The binding site on the target, a DUF1805 domain-containing protein from a Micrarchaeota archaeon, posed a problem of mixed chemistry. Its strands presented largely nonpolar side chains, while the adjoining loops carried tyrosines, asparagines and aspartates. A binder had to cover hydrophobic surface while accommodating polar groups beside it.

Target sequence: MREQERRFIEEVLGRVLMINIGNLPMFIYKSTKRPGYIVSYYLDISASDKVGDVAAVCGAVRSKEEFLRAKLIAVTSWAEKIGLKSGMQVKRAIKILEEYK

Starting minibinder sequence: SKLKKLIKKADKIADNAPDNSPTNRSFRVIAGIAREILEKGEENSKNSKKFVKQGDEIVKKYKKGELSEEKTKQEAQDAVIDFL

Predicted starting complex, target first:
């Protein structure tokens, strides 16, 4: 693994927000280079799609590391335009949002 | 401060709701984001002030009995989306 990629992943992990909402934490990543966000579980993606957001949702996870390994279960039509797709790893989607080569 | 008061009110409502109910989750998310704003020292930003105002309105409507569980969830999600 390249040193550059390890630094990127460490920065991403430091930017993942965890909110405890009962038995199942909610994780949020908000991109820095372009508008976009990824949320675990809680969020209804259709609400994000209606307002024109670049957004994606993954399933329930229990840690920031598991969040990055999770797969997107839904994306907005706006997220599709920049290459996000259902089935894609969250980590991969974050690389796209942050324009990582 | 309004931010600290919102956190307390939202957590109190969540504490009194069934675990993992739409009400419980909605007010935990409101309190959670408000804590993040406080921890980062961002309480004076326009985006943060808007979120606190929205959160206070949801709390007020809920206490008046004006929100069903589904409407509470919808309003909380809308506030979260607007903040994001």
């Amino acid at each position: 693994m390249r040193e550059q990629e390890r630094r990127f992943i460490e920065e991403v992990l430091g930017r993942v927000l965890m909110i405890n909402i009962g038995n199942l934490p909610m994780f949020i990543y908000k991109s820095t280079k372009r508008p976009g966000y990824i949320v675990s579980y809680y969020l209804d993606i259709s609400a994000s799609d209606k307002v024109g957001d670049v957004a994606a949702v993954c399933g329930a996870v229990r840690s920031k590391e598991e969040f990055l390994r999770a797969k997107l279960i839904a994306v907005t039509s706006w997220a599709e335009k920049i290459g996000l797709k259902s089935g894609m790893q969250v980590k991969r989607a974050i690389k796209i949002l942050e324009e990582y080569k | 401060s309004k931010l600290k008061k919102l956190i307390k009110k939202a957590d109190k409502i969540a504490d009194n709701a069934p675990d993992n109910s739409p009400t419980n989750r909605s007010f935990r998310v409101i309190a959670g984001i408000a804590r993040e704003i406080l921890e980062k020292g961002e309480e004076n930003s326009k985006n943060s002030k808007k979120f606190v105002k929205q959160g206070d309105e949801i709390v007020k409507k809920y206490k008046k009995g004006e929100l069903s569980e589904e409407k509470t969830k919808q309003e909380a999600q809308d506030a979260v989306i607007d903040f994001l």

All structures and outcomes were computed, and none was measured experimentally. The starting binder met the target mainly through its second and fourth helices and its C-terminal residue. Each mutant was made from the best binder so far, termed the reference, and compared with it.

Val29→Ile/Ile33→Met altered the binder's second helix, where Val29 lay against target Ile21, Met26 and Tyr42, and Ile33 only grazed target Ile19. In the model, the pair appeared to enhance binding, and this mutant became the reference. The binder shifted, with Ile29 retaining target Ile21 and Met26, and Met33 packing on target Leu17 and Ile19. Fuller hydrophobic coverage probably helped, although neither mutation was tested alone.

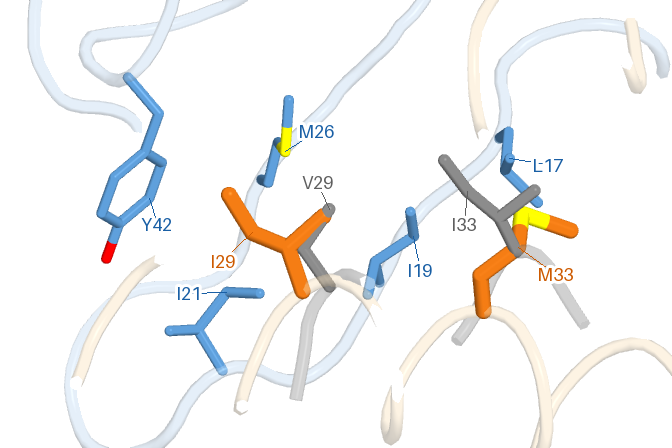
Val29→Ile/Ile33→Met near target Leu17, Ile19, Ile21, Met26 and Tyr42, with old side chains gray, new ones orange and target residues blue. Throughout, dashed lines are the polar contacts of just the one model drawn; the text goes by what most predictions agree on, which may be fewer bonds.

Gln77→Leu replaced a fourth-helix residue that touched target Leu43 and hydrogen-bonded to target Ser48 and the Asp44 backbone. Predicted affinity seemed about the same, and the reference was retained. Leu77 packed on target Met26 instead, so nonpolar contact may have offset the lost hydrogen bonds.

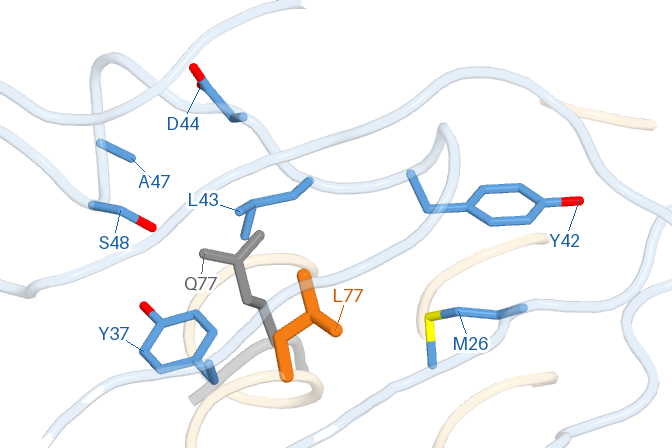
Gln77→Leu near target Met26, Leu43, Asp44 and Ser48.

Glu36→Val changed a second-helix residue resting on target Leu17. Once it was introduced, the binder was predicted to be much weaker, and the mutation was discarded. No reliable pose emerged. Valine is short, β-branched and poorly suited to helices, any of which could have mattered.

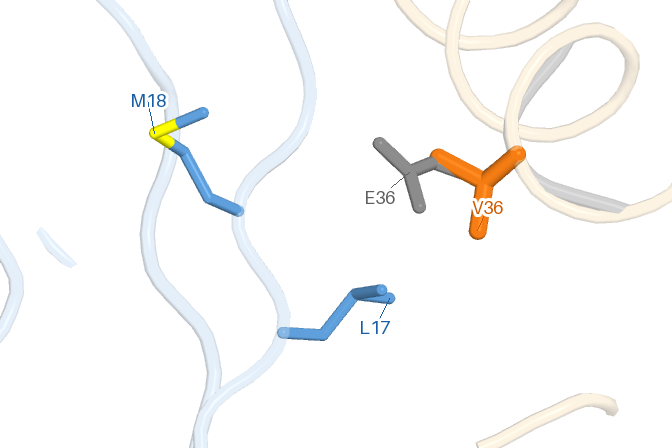
Glu36→Val, laid onto the reference pose, near target Leu17 and Met18.

In Arg25→Tyr/Ile81→Gln, the original arginine lay on target Tyr42, while the isoleucine contacted target Tyr37 and formed a backbone hydrogen bond to target Lys30. Under these mutations, computed affinity moved sharply downward, and the complex could not be modeled with confidence. A polar amide may have suited the aromatic neighbor poorly, but the two effects could not be separated.

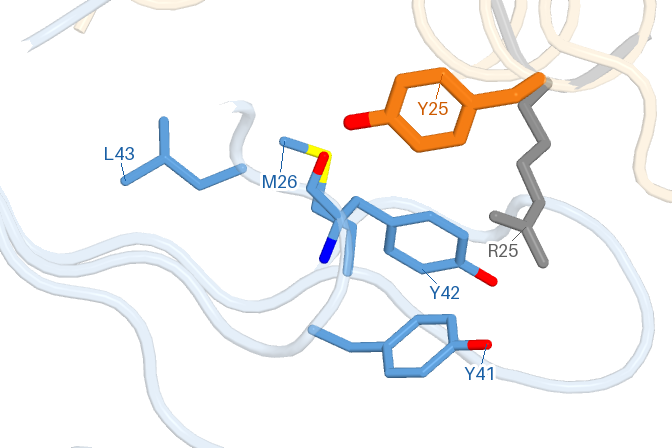
Arg25→Tyr from the double mutant, laid onto the reference pose, near target Tyr41 and Tyr42.

Glu36→Gln exchanged the acid beside target Leu17 for an amide of similar size. The predicted verdict was severe impairment, with no dependable pose. Since length was preserved, the carboxylate itself seemed important, although packing on a leucine did not explain why.

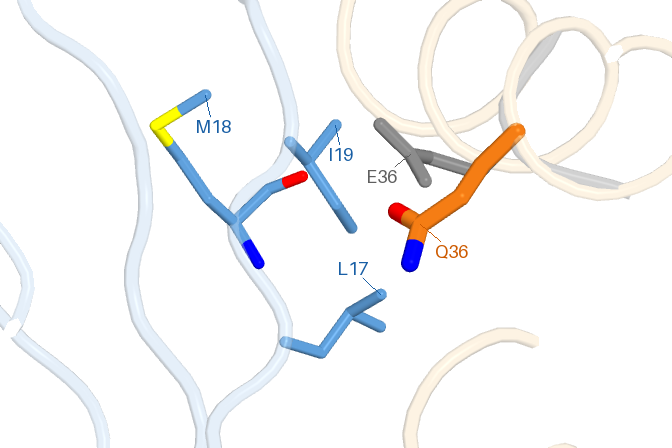
Glu36→Gln, laid onto the reference pose, near target Leu17, Met18 and Ile19.

Ile81→Glu placed an acid in the fourth helix where isoleucine had met target Tyr37. As modeled, it appeared to impair binding greatly, leaving the binder's placement uncertain. Together with the glutamine-containing mutant, this suggested that the position needed a nonpolar side chain, perhaps because polar groups are costly to remove from water.

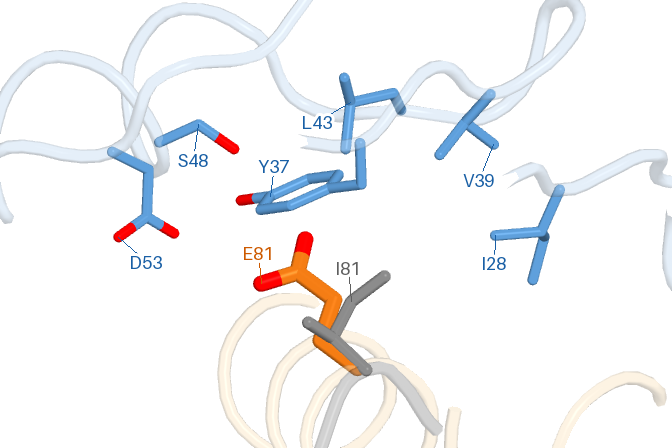
Ile81→Glu, laid onto the reference pose, near target Ile28, Tyr37, Val39 and Asp53.

Gly32→Leu/Gln77→Trp enlarged a glycine that skimmed target Ile19 and Asn20, and the glutamine bonded to target Asp44 and Ser48. Predicted affinity seemed far lower than that of the reference, and no convincing complex formed. Either bulky side chain might have crowded the interface.

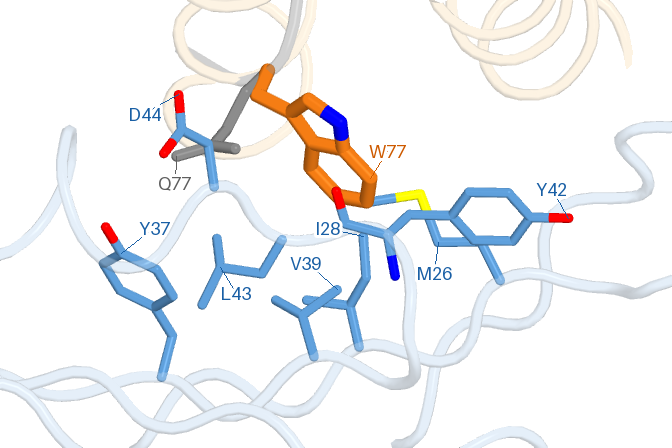
Gln77→Trp from the double mutant, laid onto the reference pose, near target Met26, Tyr42, Leu43 and Asp44.

Arg25→Lys/Met33→Ser changed the residues covering target Tyr42 and target Leu17 and Ile19, respectively. With both introduced, the modeled binder became much weaker. Lys25 only brushed target Tyr41, and Ser33 scarcely reached target Ile19. Lost packing at either position was a plausible cause.

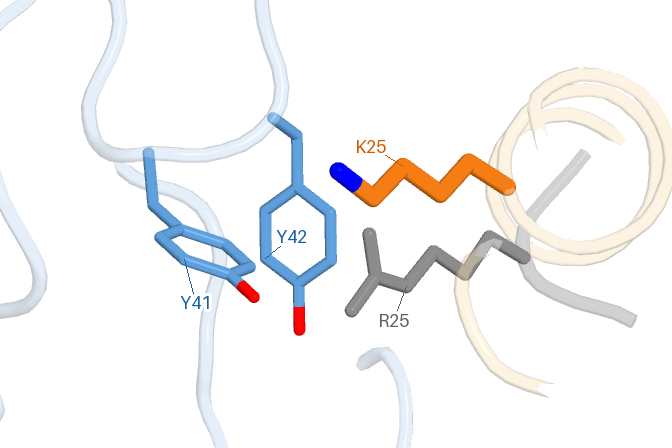
Arg25→Lys from the double mutant, near target Tyr41 and Tyr42.

Leu84→Asp altered the binder's C-terminal residue, which sat against target Leu17, Ile28 and Lys30. Expected affinity fell steeply, and no pose could be trusted. Despite the nearby lysine, a short, charged side chain was probably a poor partner for the two aliphatic residues.

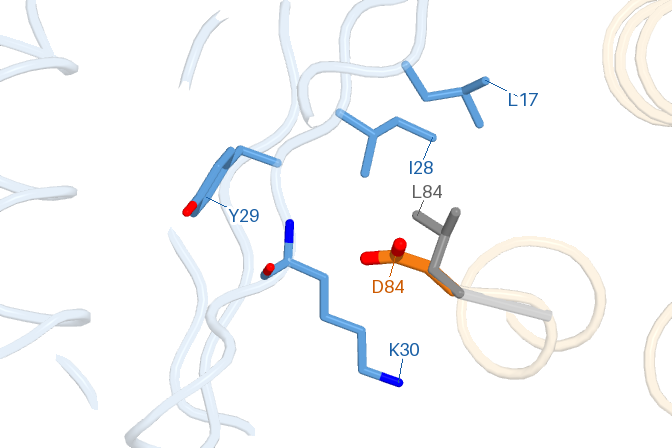
Leu84→Asp, laid onto the reference pose, near target Leu17, Ile28 and Lys30.

Met33→Arg/Leu84→Phe replaced two residues that shared target Leu17, the methionine also touching target Ile19 and the leucine target Ile28 and Lys30. The computed verdict was marked impairment, without a credible pose. Charge against the hydrophobic strand or a rigid ring at the terminus could have been responsible.

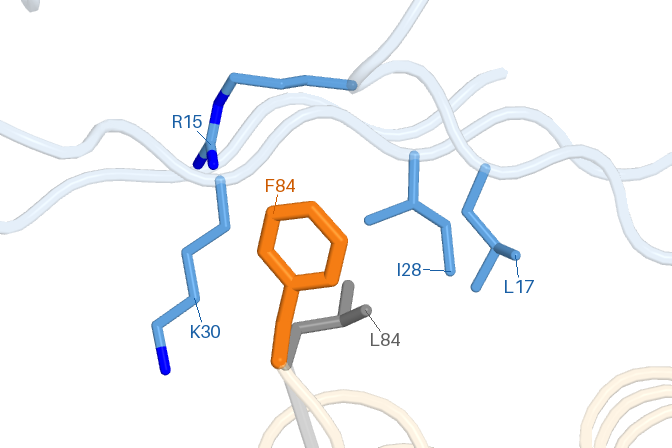
Leu84→Phe from the double mutant, laid onto the reference pose, near target Arg15, Leu17, Ile28 and Lys30.

Arg28→Ala truncated a second-helix side chain that packed on target Ile21. In the model, this appeared to weaken binding substantially. Ala28 still touched that isoleucine, and binder Lys73 gained contact with target Asp44. These contacts did not explain the loss, though arginine's longer chain may have buried more surface.

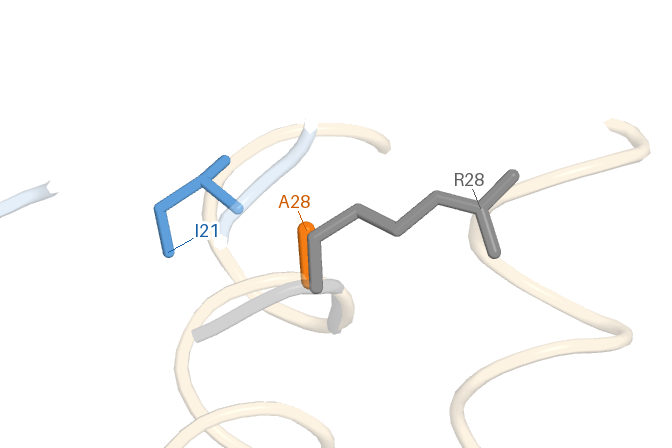
Arg28→Ala beside target Ile21.

Glu36→Lys/Glu69→Asp reversed the charge next to target Leu17 and shortened a fourth-helix residue with no persistent target contact. Predicted affinity seemed much lower, and the binding mode was unresolved. The earlier Glu36 mutants made the lysine the likelier cause, although it was not tested alone.

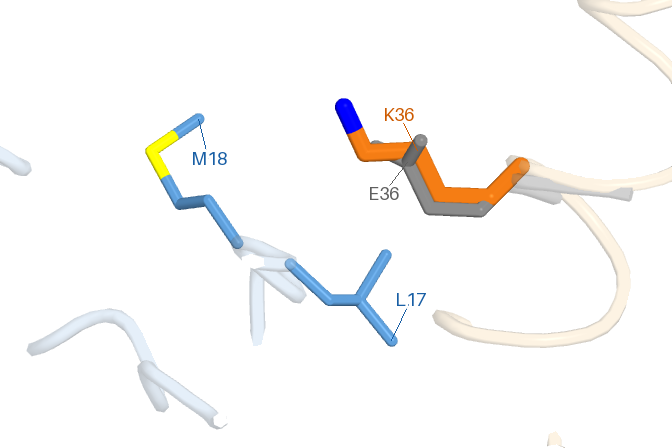
Glu36→Lys from the double mutant, laid onto the reference pose, near target Leu17 and Met18.

Met33→Phe substituted an aromatic ring for the flexible chain lying on target Leu17 and Ile19. Once it was introduced, the binder was predicted to be tighter, and this mutant became the reference. Phe33 packed on target Ile19, Met26 and Ile28, suggesting that the broad ring fitted this hydrophobic surface better. The pose also shifted: binder Ile29 reached target Tyr42, Glu36 reached target Ile19, and Gln77 hydrogen-bonded to the target Tyr42 backbone.

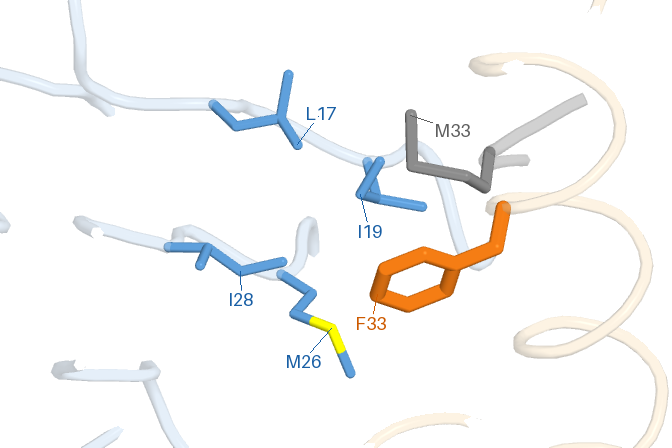
Met33→Phe near target Leu17, Ile19, Met26 and Ile28.

Arg25→Leu/Gln77→Asn changed an arginine now hydrogen-bonded to target Tyr41 and a glutamine bonded to the backbone of target Tyr42 and Asp44. Under this pair, computed affinity dropped considerably. Leu25 lay on target Tyr42, while Asn77 touched target Leu43 and kept only the Asp44 bond. Binder Ile29 also lost target Met26. Weaker anchoring to the loop may have contributed, through either mutation.

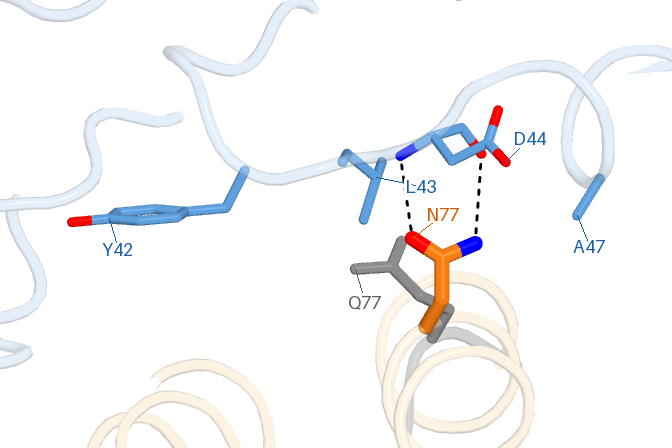
Gln77→Asn from the double mutant, near target Tyr42, Leu43, Asp44 and Ala47.

Phe83→Ile replaced a fourth-helix residue in marginal contact with target Lys30. The predicted verdict was strong impairment. Ile83 made no lasting target contact, and the binder shifted, separating Phe33 from target Met26 and Ile29 from target Tyr42, and breaking the bond from Arg25 to target Tyr41. Phe83 may therefore have acted indirectly, by supporting the binder's geometry.

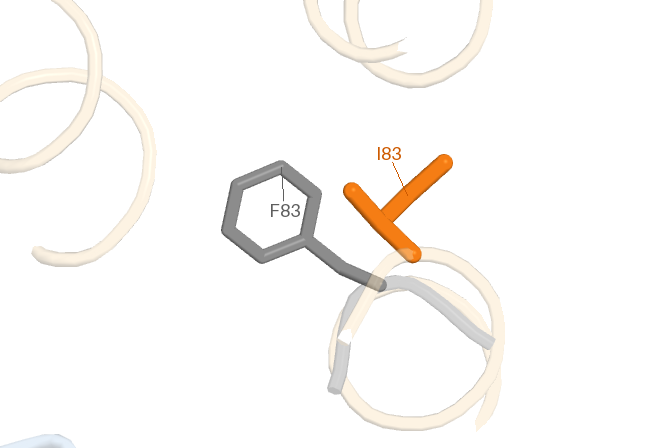
Phe83→Ile, with the previous binder laid onto the new pose and no target residue close enough to be drawn.

Leu84→Met changed the terminal residue, now resting on target Ile28 and Tyr37. As modeled, it appeared to impair binding severely. Met84 contacted target Leu17, Ile28 and Lys30 in a shifted pose, which drew binder Phe33 off target Met26 and Ile28 and brought binder Glu70 near the like-charged target Asp44. Leucine's shape, as well as its hydrophobicity, apparently mattered.

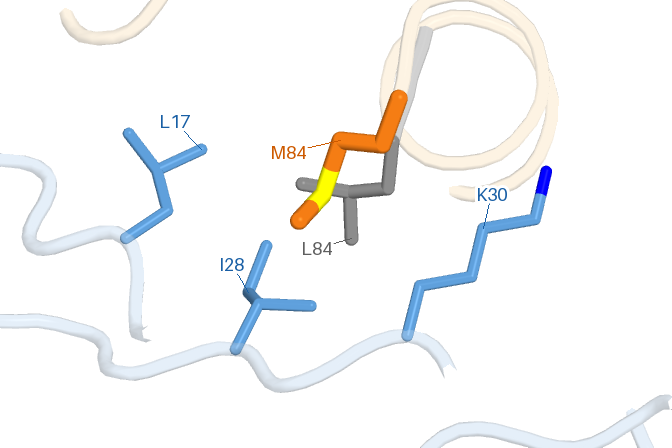
Leu84→Met, with the previous binder laid onto the new pose, near target Leu17, Ile28 and Lys30.

Phe33→Ile/Gln77→Lys removed the ring covering target Ile19, Met26 and Ile28 and the amide bonded to the target's Tyr42 and Asp44 backbone. Predicted affinity seemed far below that of the reference, and no reliable pose was obtained. Reduced hydrophobic coverage, the new charge or both could have been the cause.

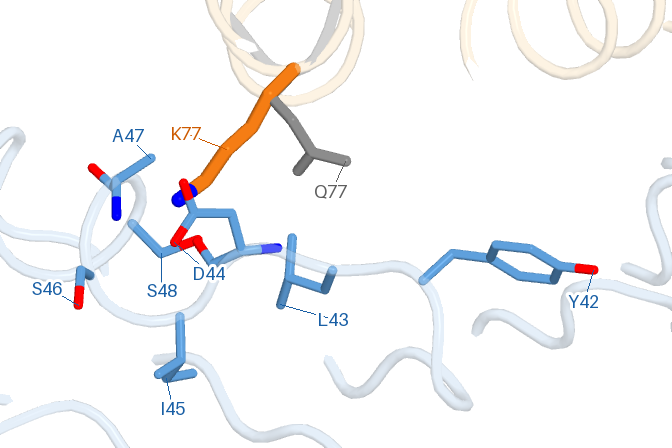
Gln77→Lys from the double mutant, laid onto the reference pose, near target Tyr42, Leu43, Asp44 and Ser48.

The best design overall thus carried Val29→Ile/Ile33→Phe. Its interface was modeled with confidence, and its predicted binding was far better than that of the starting binder.

Final sequence: SKLKKLIKKADKIADNAPDNSPTNRSFRIIAGFAREILEKGEENSKNSKKFVKQGDEIVKKYKKGELSEEKTKQEAQDAVIDFL

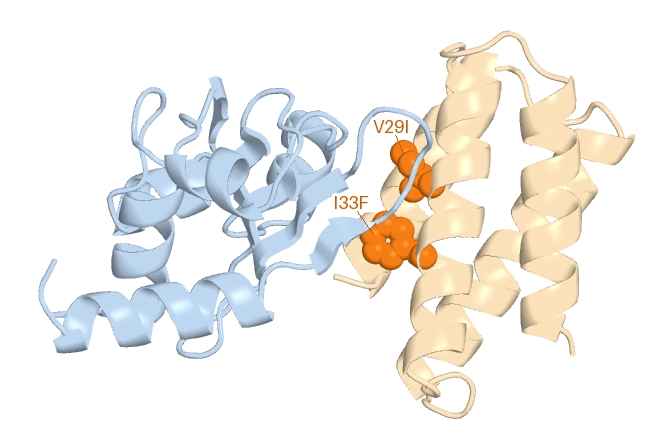
The final complex, with the target pale blue, the binder pale orange and side chains that differ from the start as orange spheres.

Overall, the predictions favored a closely fitted hydrophobic core. Binder position 33 did best with phenylalanine over target Ile19, Met26 and Ile28, alongside Ile29 on target Ile21, Met26 and Tyr42, although Ile29 was never assessed alone. Binder Ile81, on target Leu43 and Ala47, and Leu84, on target Ile28 and Tyr37, completed the nonpolar surface.

Around this core, the models favored keeping binder Arg28 against target Ile21, Glu36 against target Leu17 and Ile19, and Phe83 despite its minimal contact. Binder Arg25 and Gln77 supplied hydrogen bonds to the target loop from Tyr41 to Asp44, but Arg25 was changed only in pairs, and leucine was tolerated at 77 in an earlier reference. The predictions argued against acids at 81 or 84, truncation at 28, loss of the carboxylate at 36, and even the mild hydrophobic swaps Phe83→Ile and Leu84→Met.